The target is the YHS domain-containing protein of Singapore grouper iridovirus.

Target sequence: MPRETRRKNNSRIMPNCWWCFGPSANSGCPVNSSELGDSRQFKMTGWFCHPRCVKAFAVLHASLDPIYKMAPTLTDLFYGERVTPAPWPYKLLDFGGDINRAAWKNLLDSEGSYKETGWTHHRAHPVHAIWDTSKLSTDA

Starting nanobody, numbered sequentially along the chain: EVQLVESGGGVVQPGGSLRLSCVASRITFRLTPMAWYRQTPGNQRDWLATILPGGITRYADSVKGRFTVSRDNAKNTVYLQMNSLRPEDTALYYCRDLYYNYWGQGTLVTVSS

Modelled complex:
């Protein structure tokens, strides 16, 4: 792409991890689960780089917004084990702390490798925190 | 698209105060962590303060006790109150949306006699 705008597909910017604010992966924070039909389906919101970041976000927001009330429990259900929350991102050099991103990754991985249970999950639609979230239906 | 617009910069004497504002549009501001940074020529942007949803704040050691970040969710605005300003606080000040890495255009603060 010859320009920044073209690389960002006309102004869309890839989201950061919603907890540590570094590069994200296609992980989400489960906010709902349903068992209709033959499988359990998870509704995901946000972008995260690591299951421990998902859990830390879920724990913080469970008391801040009703949509996340069950998110800590649903995170553990999605991964099939208790997920240890990530530390606060203020440990990172980016935010006045002492560790770089590589050390951050190693710290997160020190509690083990969290693997999905193999249950079906859907990102109903990408959640854009840019818009009014009284319309979390925008995550549809 | 997200727009962040800083204002409130200007020229001030050492020991003086300024209040910077950053108005955000097209974001779910209440749920978005916001941060302030500053940049001097030839240097990287330095992190100064973060305000998370729920009002949790954190400050760089260089400004702790002198600067205060706050937010008004009804106005989609984050503020940086800067007190006891020093010549080394002279910089271009930016606000940042930490979820999507949107940055404002910056507002210039000059601290000189």
């Amino acid at each position: 792409m010859p320009r920044e705008t073209r690389r960002k597909n006309n102004s869309r910017i890839m989201p950061n991890c919603w907890w540590c604010f570094g590069p994200s992966a296609n992980s989400g924070c489960p906010v709902n689960s349903s068992e209709l039909g033959d499988s359990r389906q998870f509704k995901m919101t946000g972008w995260f780089c690591h299951p421990r970041c998902v859990k830390a976000f879920a724990v913080l927001h469970a008391s801040l917004d009703p949509i996340y009330k069950m998110a800590p429990t649903l995170t553990d259900l999605f991964y099939g084990e208790r997920v240890t929350p990530a530390p606060w991102p203020y440990k990172l050099l980016d935010f006045g702390g002492d560790i770089n991103r590589a050390a951050w990754k190693n710290l997160l991985d020190s509690e083990g490798s969290y693997k999905e249970t193999g249950w079906t999950h859907h990102r109903a639609h990408p959640v854009h925190a840019i818009w009014d979230t009284s319309k979390l239906s925008t995550d549809a | 698209e997200v727009q962040l617009v800083e204002s409130g910069g200007g020229v001030v004497q050492p020991g003086g105060s300024l209040r910077l504002s950053c108005v955000a549009s097209r974001i779910t501001f209440r749920l978005t962590p916001m941060a302030w940074y500053r940049q001097t020529p030839g240097n990287q942007r330095d992190w100064l303060a973060t305000i998370l949803p729920g009002g949790i704040t954190r400050y760089a050691d260089s400004v702790k006790g002198r600067f205060t970040v706050s937010r008004d969710n009804a106005k989609n605005t984050v503020y940086l109150q800067m007190n006891s300003l020093r010549p080394e606080d002279t910089a271009l000040y930016y606000c940042r949306d930490l979820y999507y890495n949107y940055w404002g255009q910056g507002t210039l603060v000059t601290v000189s006699s």

All structures and changes in binding described here were computed, and none was measured.

## Variant 1: R26V and L98Q

The starting nanobody served as the first reference. Its R26, in CDR1, had no lasting contact with the target, while L98, in CDR3, lay against target F21 and F95 and hydrogen-bonded through its backbone to target N16.

With R26V and L98Q, it was predicted to bind worse, and the reference was unchanged. No reliable pose emerged. A polar glutamine may suit two aromatic rings less well than leucine does, although R26V could also have contributed.

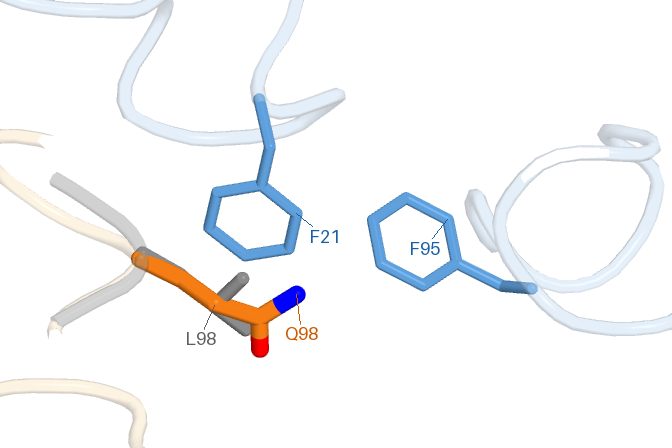
L98Q laid onto the reference pose near target F21 and F95, with the old side chain gray, the new one orange and target residues blue. The close-ups each come from a single predicted structure, whose polar contacts are dashed; some don't hold up in repeat predictions, and the text doesn't count them.

## Variant 2: T28G and L52N

T28G removed a CDR1 side chain that rested on target W131. L52N put an amide in place of the CDR2 leucine beside target W88.

Predicted binding was worse, so neither was kept. The variant could not be placed with confidence. Both mutations took nonpolar surface away from a tryptophan, a plausible cost in either case.

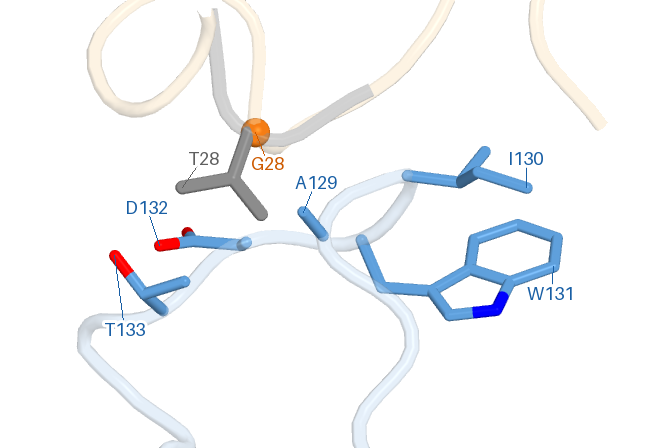
T28G laid onto the reference pose beside target residues A129 to T133, including W131.

## Variant 3: L31G and R58G

Two side chains were removed: L31 in CDR1, which only grazed target D65, and R58 in CDR2, which leaned on target Y90.

This variant was predicted to bind better and became the reference, carrying both mutations forward. Neither glycine held a steady contact, but the pose shifted and binder L52 gained contact with target F21. Losing bulk, or gaining backbone freedom, may have let CDR2 settle against the aromatic surface. The two contributions could not be separated.

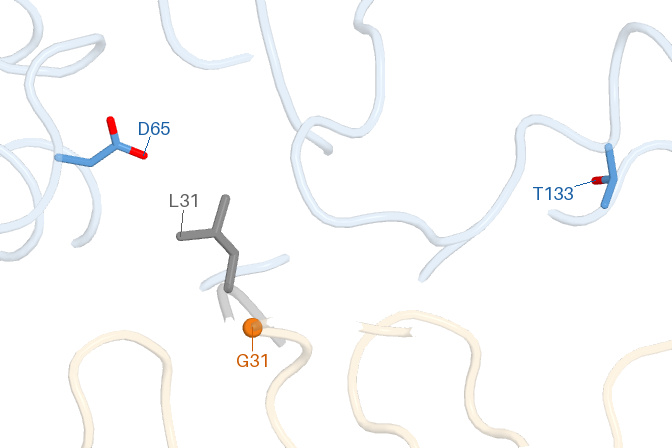
L31G with target D65 and T133.

## Variant 4: I56M and L98W

I56M lengthened a CDR2 side chain that touched target L60. L98W enlarged the leucine lying against target F21 and F95.

The pair was predicted to bind far worse and was dropped. The model gave no dependable pose. Tryptophan is hydrophobic but much wider than leucine and may not have fitted, while methionine gave up the compact, branched shape of isoleucine.

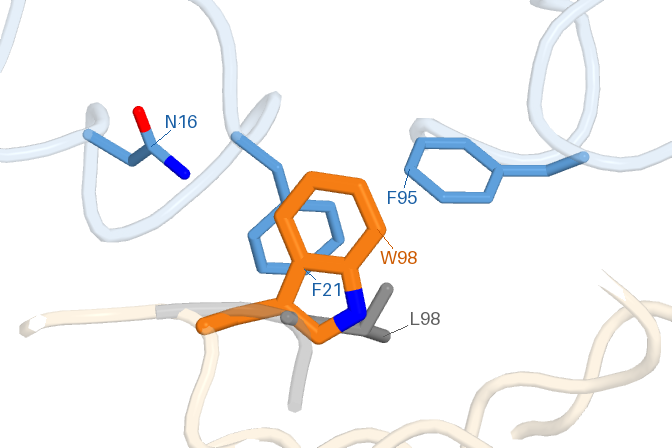
L98W with target N16, F21 and F95.

## Variant 5: L98I and Y99M

L98I moved the branch point of the same leucine, and Y99M changed its CDR3 neighbor. Y99 had covered target W18 and F21 and formed a backbone-to-backbone hydrogen bond with target N16.

The reference stayed, as the variant was predicted to bind far worse. Its placement was uncertain. Methionine lacks a flat ring to set against aromatic partners, and isoleucine branches close to the backbone, where it might disturb the bonding to N16.

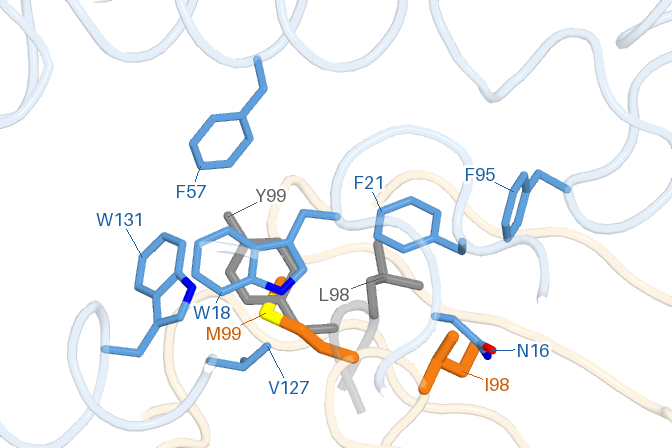
L98I and Y99M with target residues including N16, W18, F21 and F95.

## Variant 6: T32Q and R96F

These mutations changed residues with only slight contacts. T32 in CDR1 brushed target H128, and R96 at the base of CDR3 skimmed target N16, F21 and F95.

Binding was predicted to be far worse, and both were discarded. There was no trustworthy pose, and such light contacts do not explain so large a loss. One possibility is that these residues helped shape the nanobody's own loops.

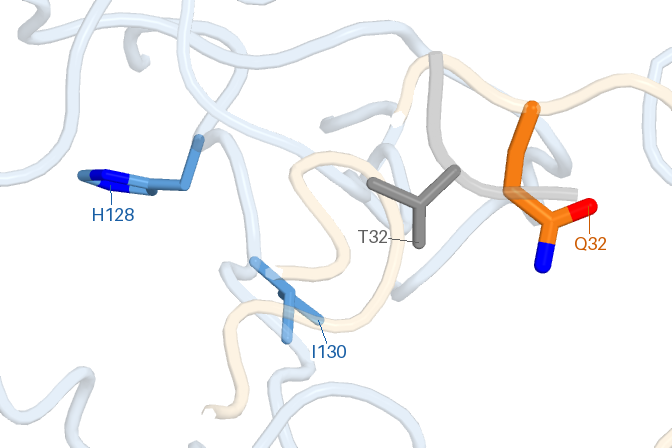
T32Q with target H128 and I130.

## Variant 7: I27T and Y102V

I27T made a CDR1 residue at the edge of target W131 more polar. Y102V shortened a CDR3 residue that, in this reference, just reached target I13.

The variant was predicted to bind far worse and was set aside. Its pose was unresolved. The old contacts offer little explanation, though either side chain might have supported the conformation of its loop.

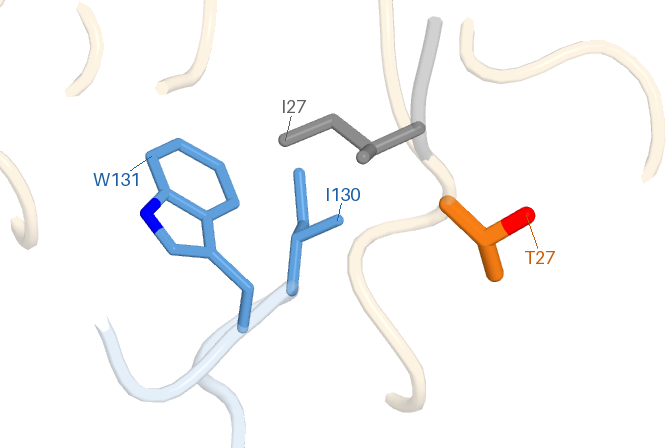
I27T laid onto the reference pose near target I130 and W131.

## Variant 8: P53A and I56V

Both mutations trimmed CDR2. P53 had lightly touched target H61 and L64, and I56 had sat against target L60, all in one helix.

Together they were predicted to bind far better, and this variant became the reference. In a shifted pose, A53 rested on target H61, V56 met target W88, and binder T50 gained a backbone hydrogen bond to target Y90. Releasing the proline's constraint and shortening the isoleucine may have allowed a closer fit, but neither was tested alone.

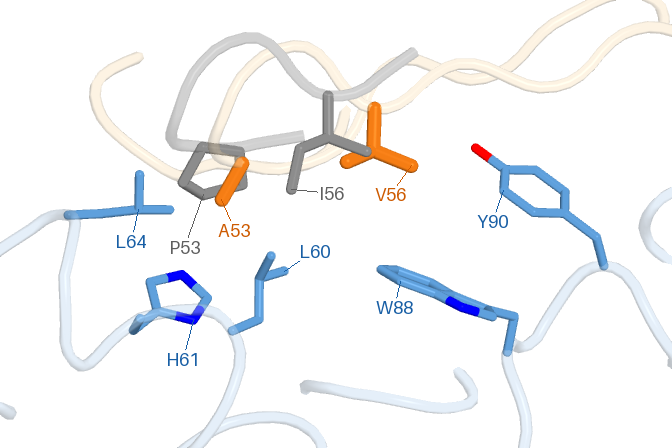
P53A and I56V with target L60, H61, L64, W88 and Y90.

## Variant 9: Y99M and N101L

Y99M again removed the ring beside target W18 and F21. This time it came with N101L, which replaced a CDR3 asparagine hydrogen-bonded to target N16.

The prediction was for far worse binding, leaving the reference in place. No convincing complex was modelled. Leucine resembles asparagine in size, but its side chain cannot hydrogen-bond. Both variants containing Y99M fared badly, which suggests, without proving, that the ring mattered.

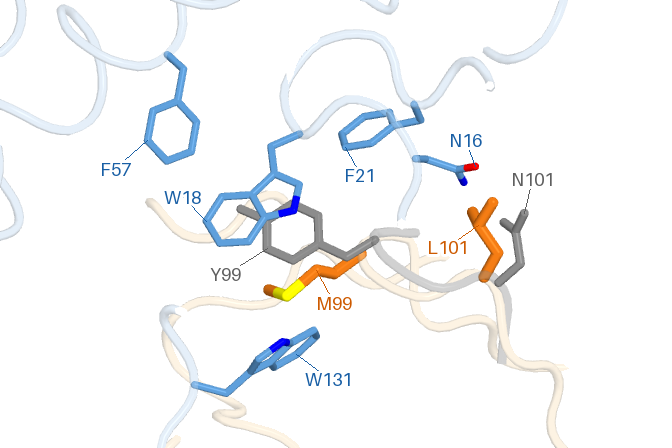
Y99M and N101L laid onto the reference pose, with target residues including N16, W18 and F21.

## Variant 10: Y100R and N101L

N101L, removing the amide that bonded to target N16, was next paired with Y100R. The CDR3 residue Y100 had lain against target P15.

This combination was predicted to bind far worse and was not retained. The nanobody found no clear position. Aromatic rings stack well on proline, and a flexible, charged arginine may have been a poor substitute, adding to any cost of losing the asparagine.

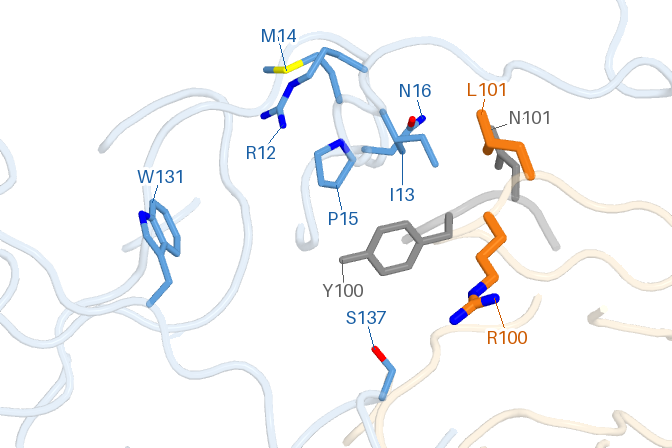
Y100R and N101L with target residues including P15 and N16.

## Variant 11: T50S and R96G

T50S removed a methyl group from a CDR2 residue that both pressed against target Y90 and made a backbone hydrogen bond to it. R96G deleted a side chain that now only brushed target N16.

Far worse binding was predicted, and the reference held. The pose remained in doubt. Serine offers Y90 less surface, and glycine may have loosened the base of CDR3. Both replacements of R96 accompanied large losses, hinting at a structural role.

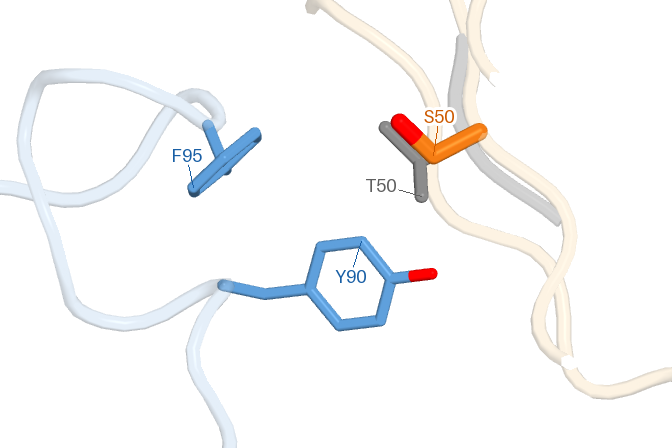
T50S laid onto the reference pose near target Y90 and F95.

## Variant 12: L52P and G58L

L52P changed the CDR2 leucine that by now bridged target F21, W88 and Y90. G58L added a side chain where the reference had a backbone hydrogen bond to target Y90.

These mutations were predicted to bind far worse as a pair, and neither survived. No pose was well supported. Proline restricts the backbone and cannot match leucine's reach, while a leucine at 58 may have crowded Y90.

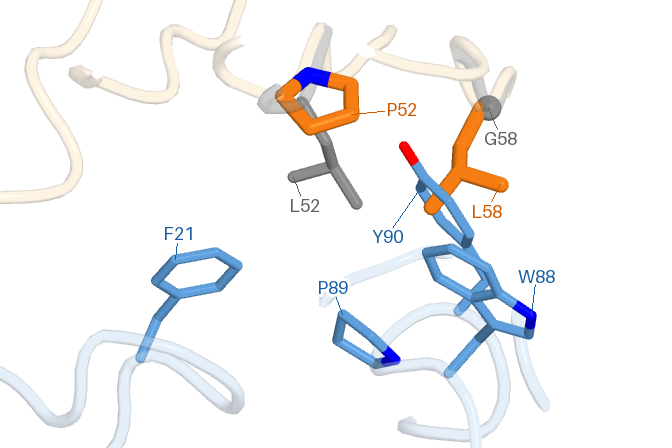
L52P and G58L laid onto the reference pose, with target F21, W88, P89 and Y90.

## Variant 13: G54D and G58N

Two CDR2 glycines received polar side chains. G54 had been in faint contact with target L64, and G58 had hydrogen-bonded to target Y90.

The variant was predicted to bind worse, so the glycines stayed. D54 lay against target L60 and L64, while N58 touched Y90 and hydrogen-bonded to the backbone of target F95. As the pose shifted, binder V56 left target W88 for contact and a backbone hydrogen bond with Y90. However, framework residue W47 lost its Y90 contact, and T50 lost its hydrogen bond. Those losses, or a charge placed against leucines, may have outweighed the gains.

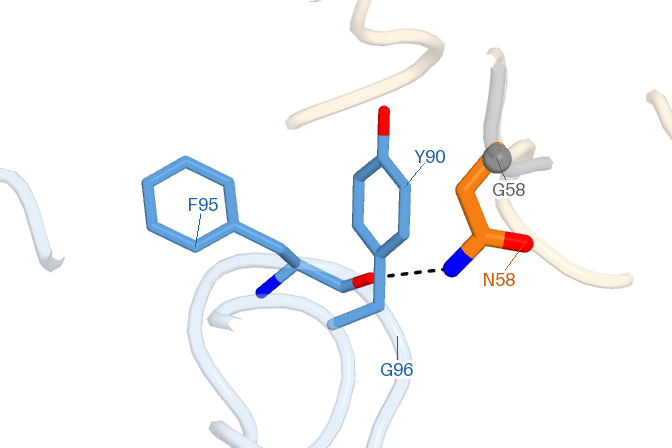
G58N with target Y90, F95 and G96.

## Variant 14: A53P and G58R

A53P and G58R restored two starting residues. In the reference, A53 touched target H61 and the G58 backbone bonded to target Y90.

Reverting them was predicted to make binding far worse, and they were not carried forward. P53 made no steady contact. R58 leaned on Y90 again, but in the shifted pose binder W47 and T50 both lost hold of that tyrosine. The arginine may have displaced more useful partners, although the proline could share responsibility.

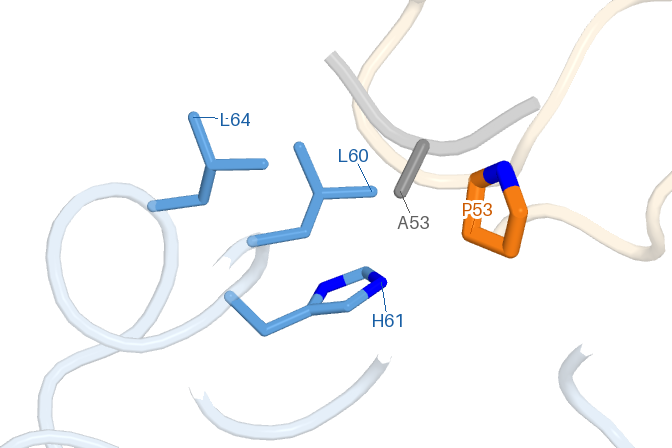
A53P with target L60, H61 and L64.

## Variant 15: Y99P and Y100G

Both adjacent CDR3 tyrosines were replaced. Y99 had touched target W18 and F21 and paired its backbone with target N16, while Y100 had covered target P15.

Without them the nanobody was predicted to bind far worse, and the reference remained. No credible pose was found. Besides the loss of both aromatic rings, proline has no backbone NH and may have disrupted the pairing with N16.

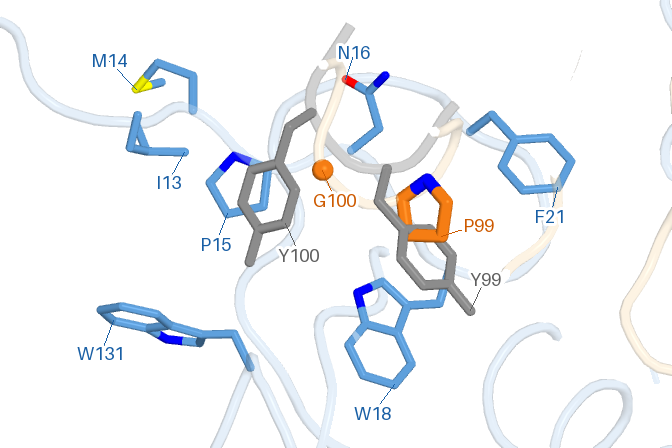
Y99P and Y100G with target residues including P15, N16, W18 and F21.

## Variant 16: N101P and Y102E

At the end of CDR3, N101P replaced the hydrogen-bond partner of target N16. Y102E changed a tyrosine that rested on target I13 in the current reference.

This variant was predicted to bind far worse and was rejected. Its position on the target was unsettled. Proline lacks asparagine's side-chain amide, and glutamate put a charge where a ring had met a hydrophobic residue, so either could have been costly.

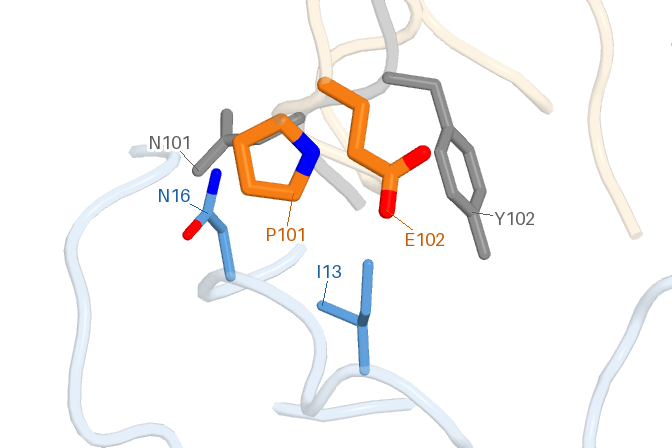
N101P and Y102E laid onto the reference pose near target I13 and N16.

## Variant 17: T50E and A53N

T50E and A53N introduced larger, polar side chains into CDR2. T50 had held target Y90 through close contact and a backbone hydrogen bond, and A53 had sat against target H61.

Predicted binding was far worse, and both were abandoned. The nanobody adopted a different pose, with E50 forming a salt bridge to target R12 and N53 hydrogen-bonding to target S27. The new side chains probably fitted the original site poorly, and polar bonds elsewhere did not compensate.

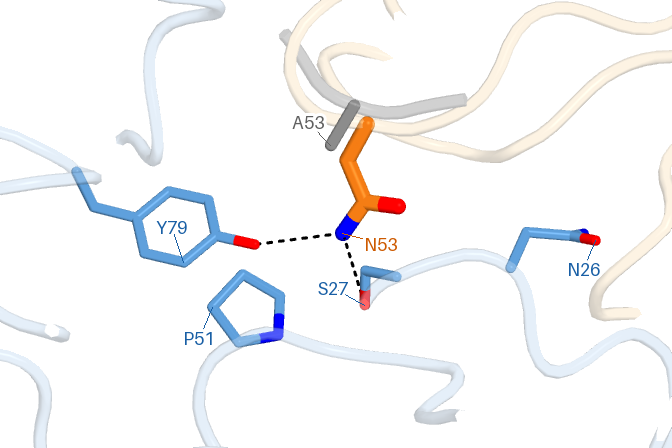
A53N with target N26, S27, P51 and Y79, the old binder laid onto the new pose.

## Variant 18: G54Y and T57S

G54Y placed a large ring at the CDR2 position that grazed target L64. T57S shortened a nearby residue in marginal contact with target Y90.

The variant was predicted to bind worse and did not replace the reference. Y54 lay along target H61, L64 and D65 and hydrogen-bonded to D65, while S57 still only brushed Y90. The pose shifted, separating binder T50 from Y90 and binder L52 from target W88. As with G54D, a side chain at 54 gained helix contacts, perhaps at the expense of the fit around Y90.

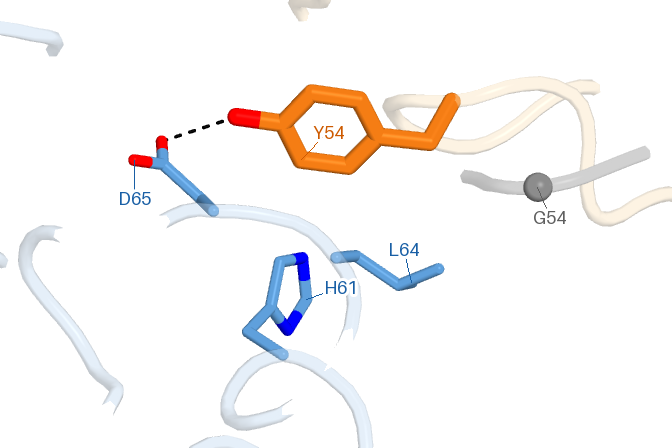
G54Y with target H61, L64 and D65.

## The final design and what the target favors

The best design was variant 8, carrying L31G, P53A, I56V and R58G. It was predicted to bind far better than the starting nanobody, with moderate confidence in the modelled interface.

Final sequence: EVQLVESGGGVVQPGGSLRLSCVASRITFRGTPMAWYRQTPGNQRDWLATILAGGVTGYADSVKGRFTVSRDNAKNTVYLQMNSLRPEDTALYYCRDLYYNYWGQGTLVTVSS

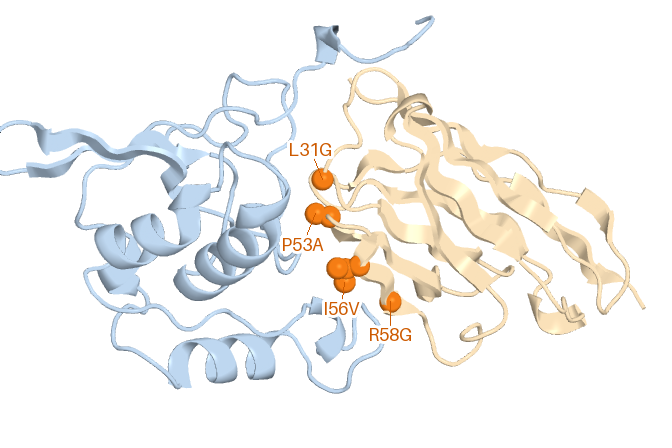
The final complex, with the target pale blue, the binder pale orange and side chains that differ from the start as orange spheres.

Because mutations came in pairs, preferences at single positions remain inferences. The predictions favored keeping CDR3 intact along the target's I13 to F21 stretch. That meant leucine at 98 against target F21 and F95, and aromatic rings at 99, 100 and 102 against target W18 and F21, P15, and I13, respectively. Target N16 took hydrogen bonds from binder N101 and the backbone of 98 and 99. Binder R96 also seemed worth keeping despite its slight contact.

Around target W88 and Y90, the predictions favored a close, mostly nonpolar fit. Binder W47 covered target Y90, F95 and G96, T50 held Y90, and L52 spanned F21, W88 and Y90, with binder P33 also touching F21. Nearby binder residues did best when small: alanine at 53 against target H61, valine at 56 against W88, and glycine at 54 and 58.

The predictions argued against prolines in these parts of CDR2 and CDR3, polar or charged replacements for the hydrophobic contacts, and added bulk in CDR2 that gains new contacts while loosening the hold on target Y90.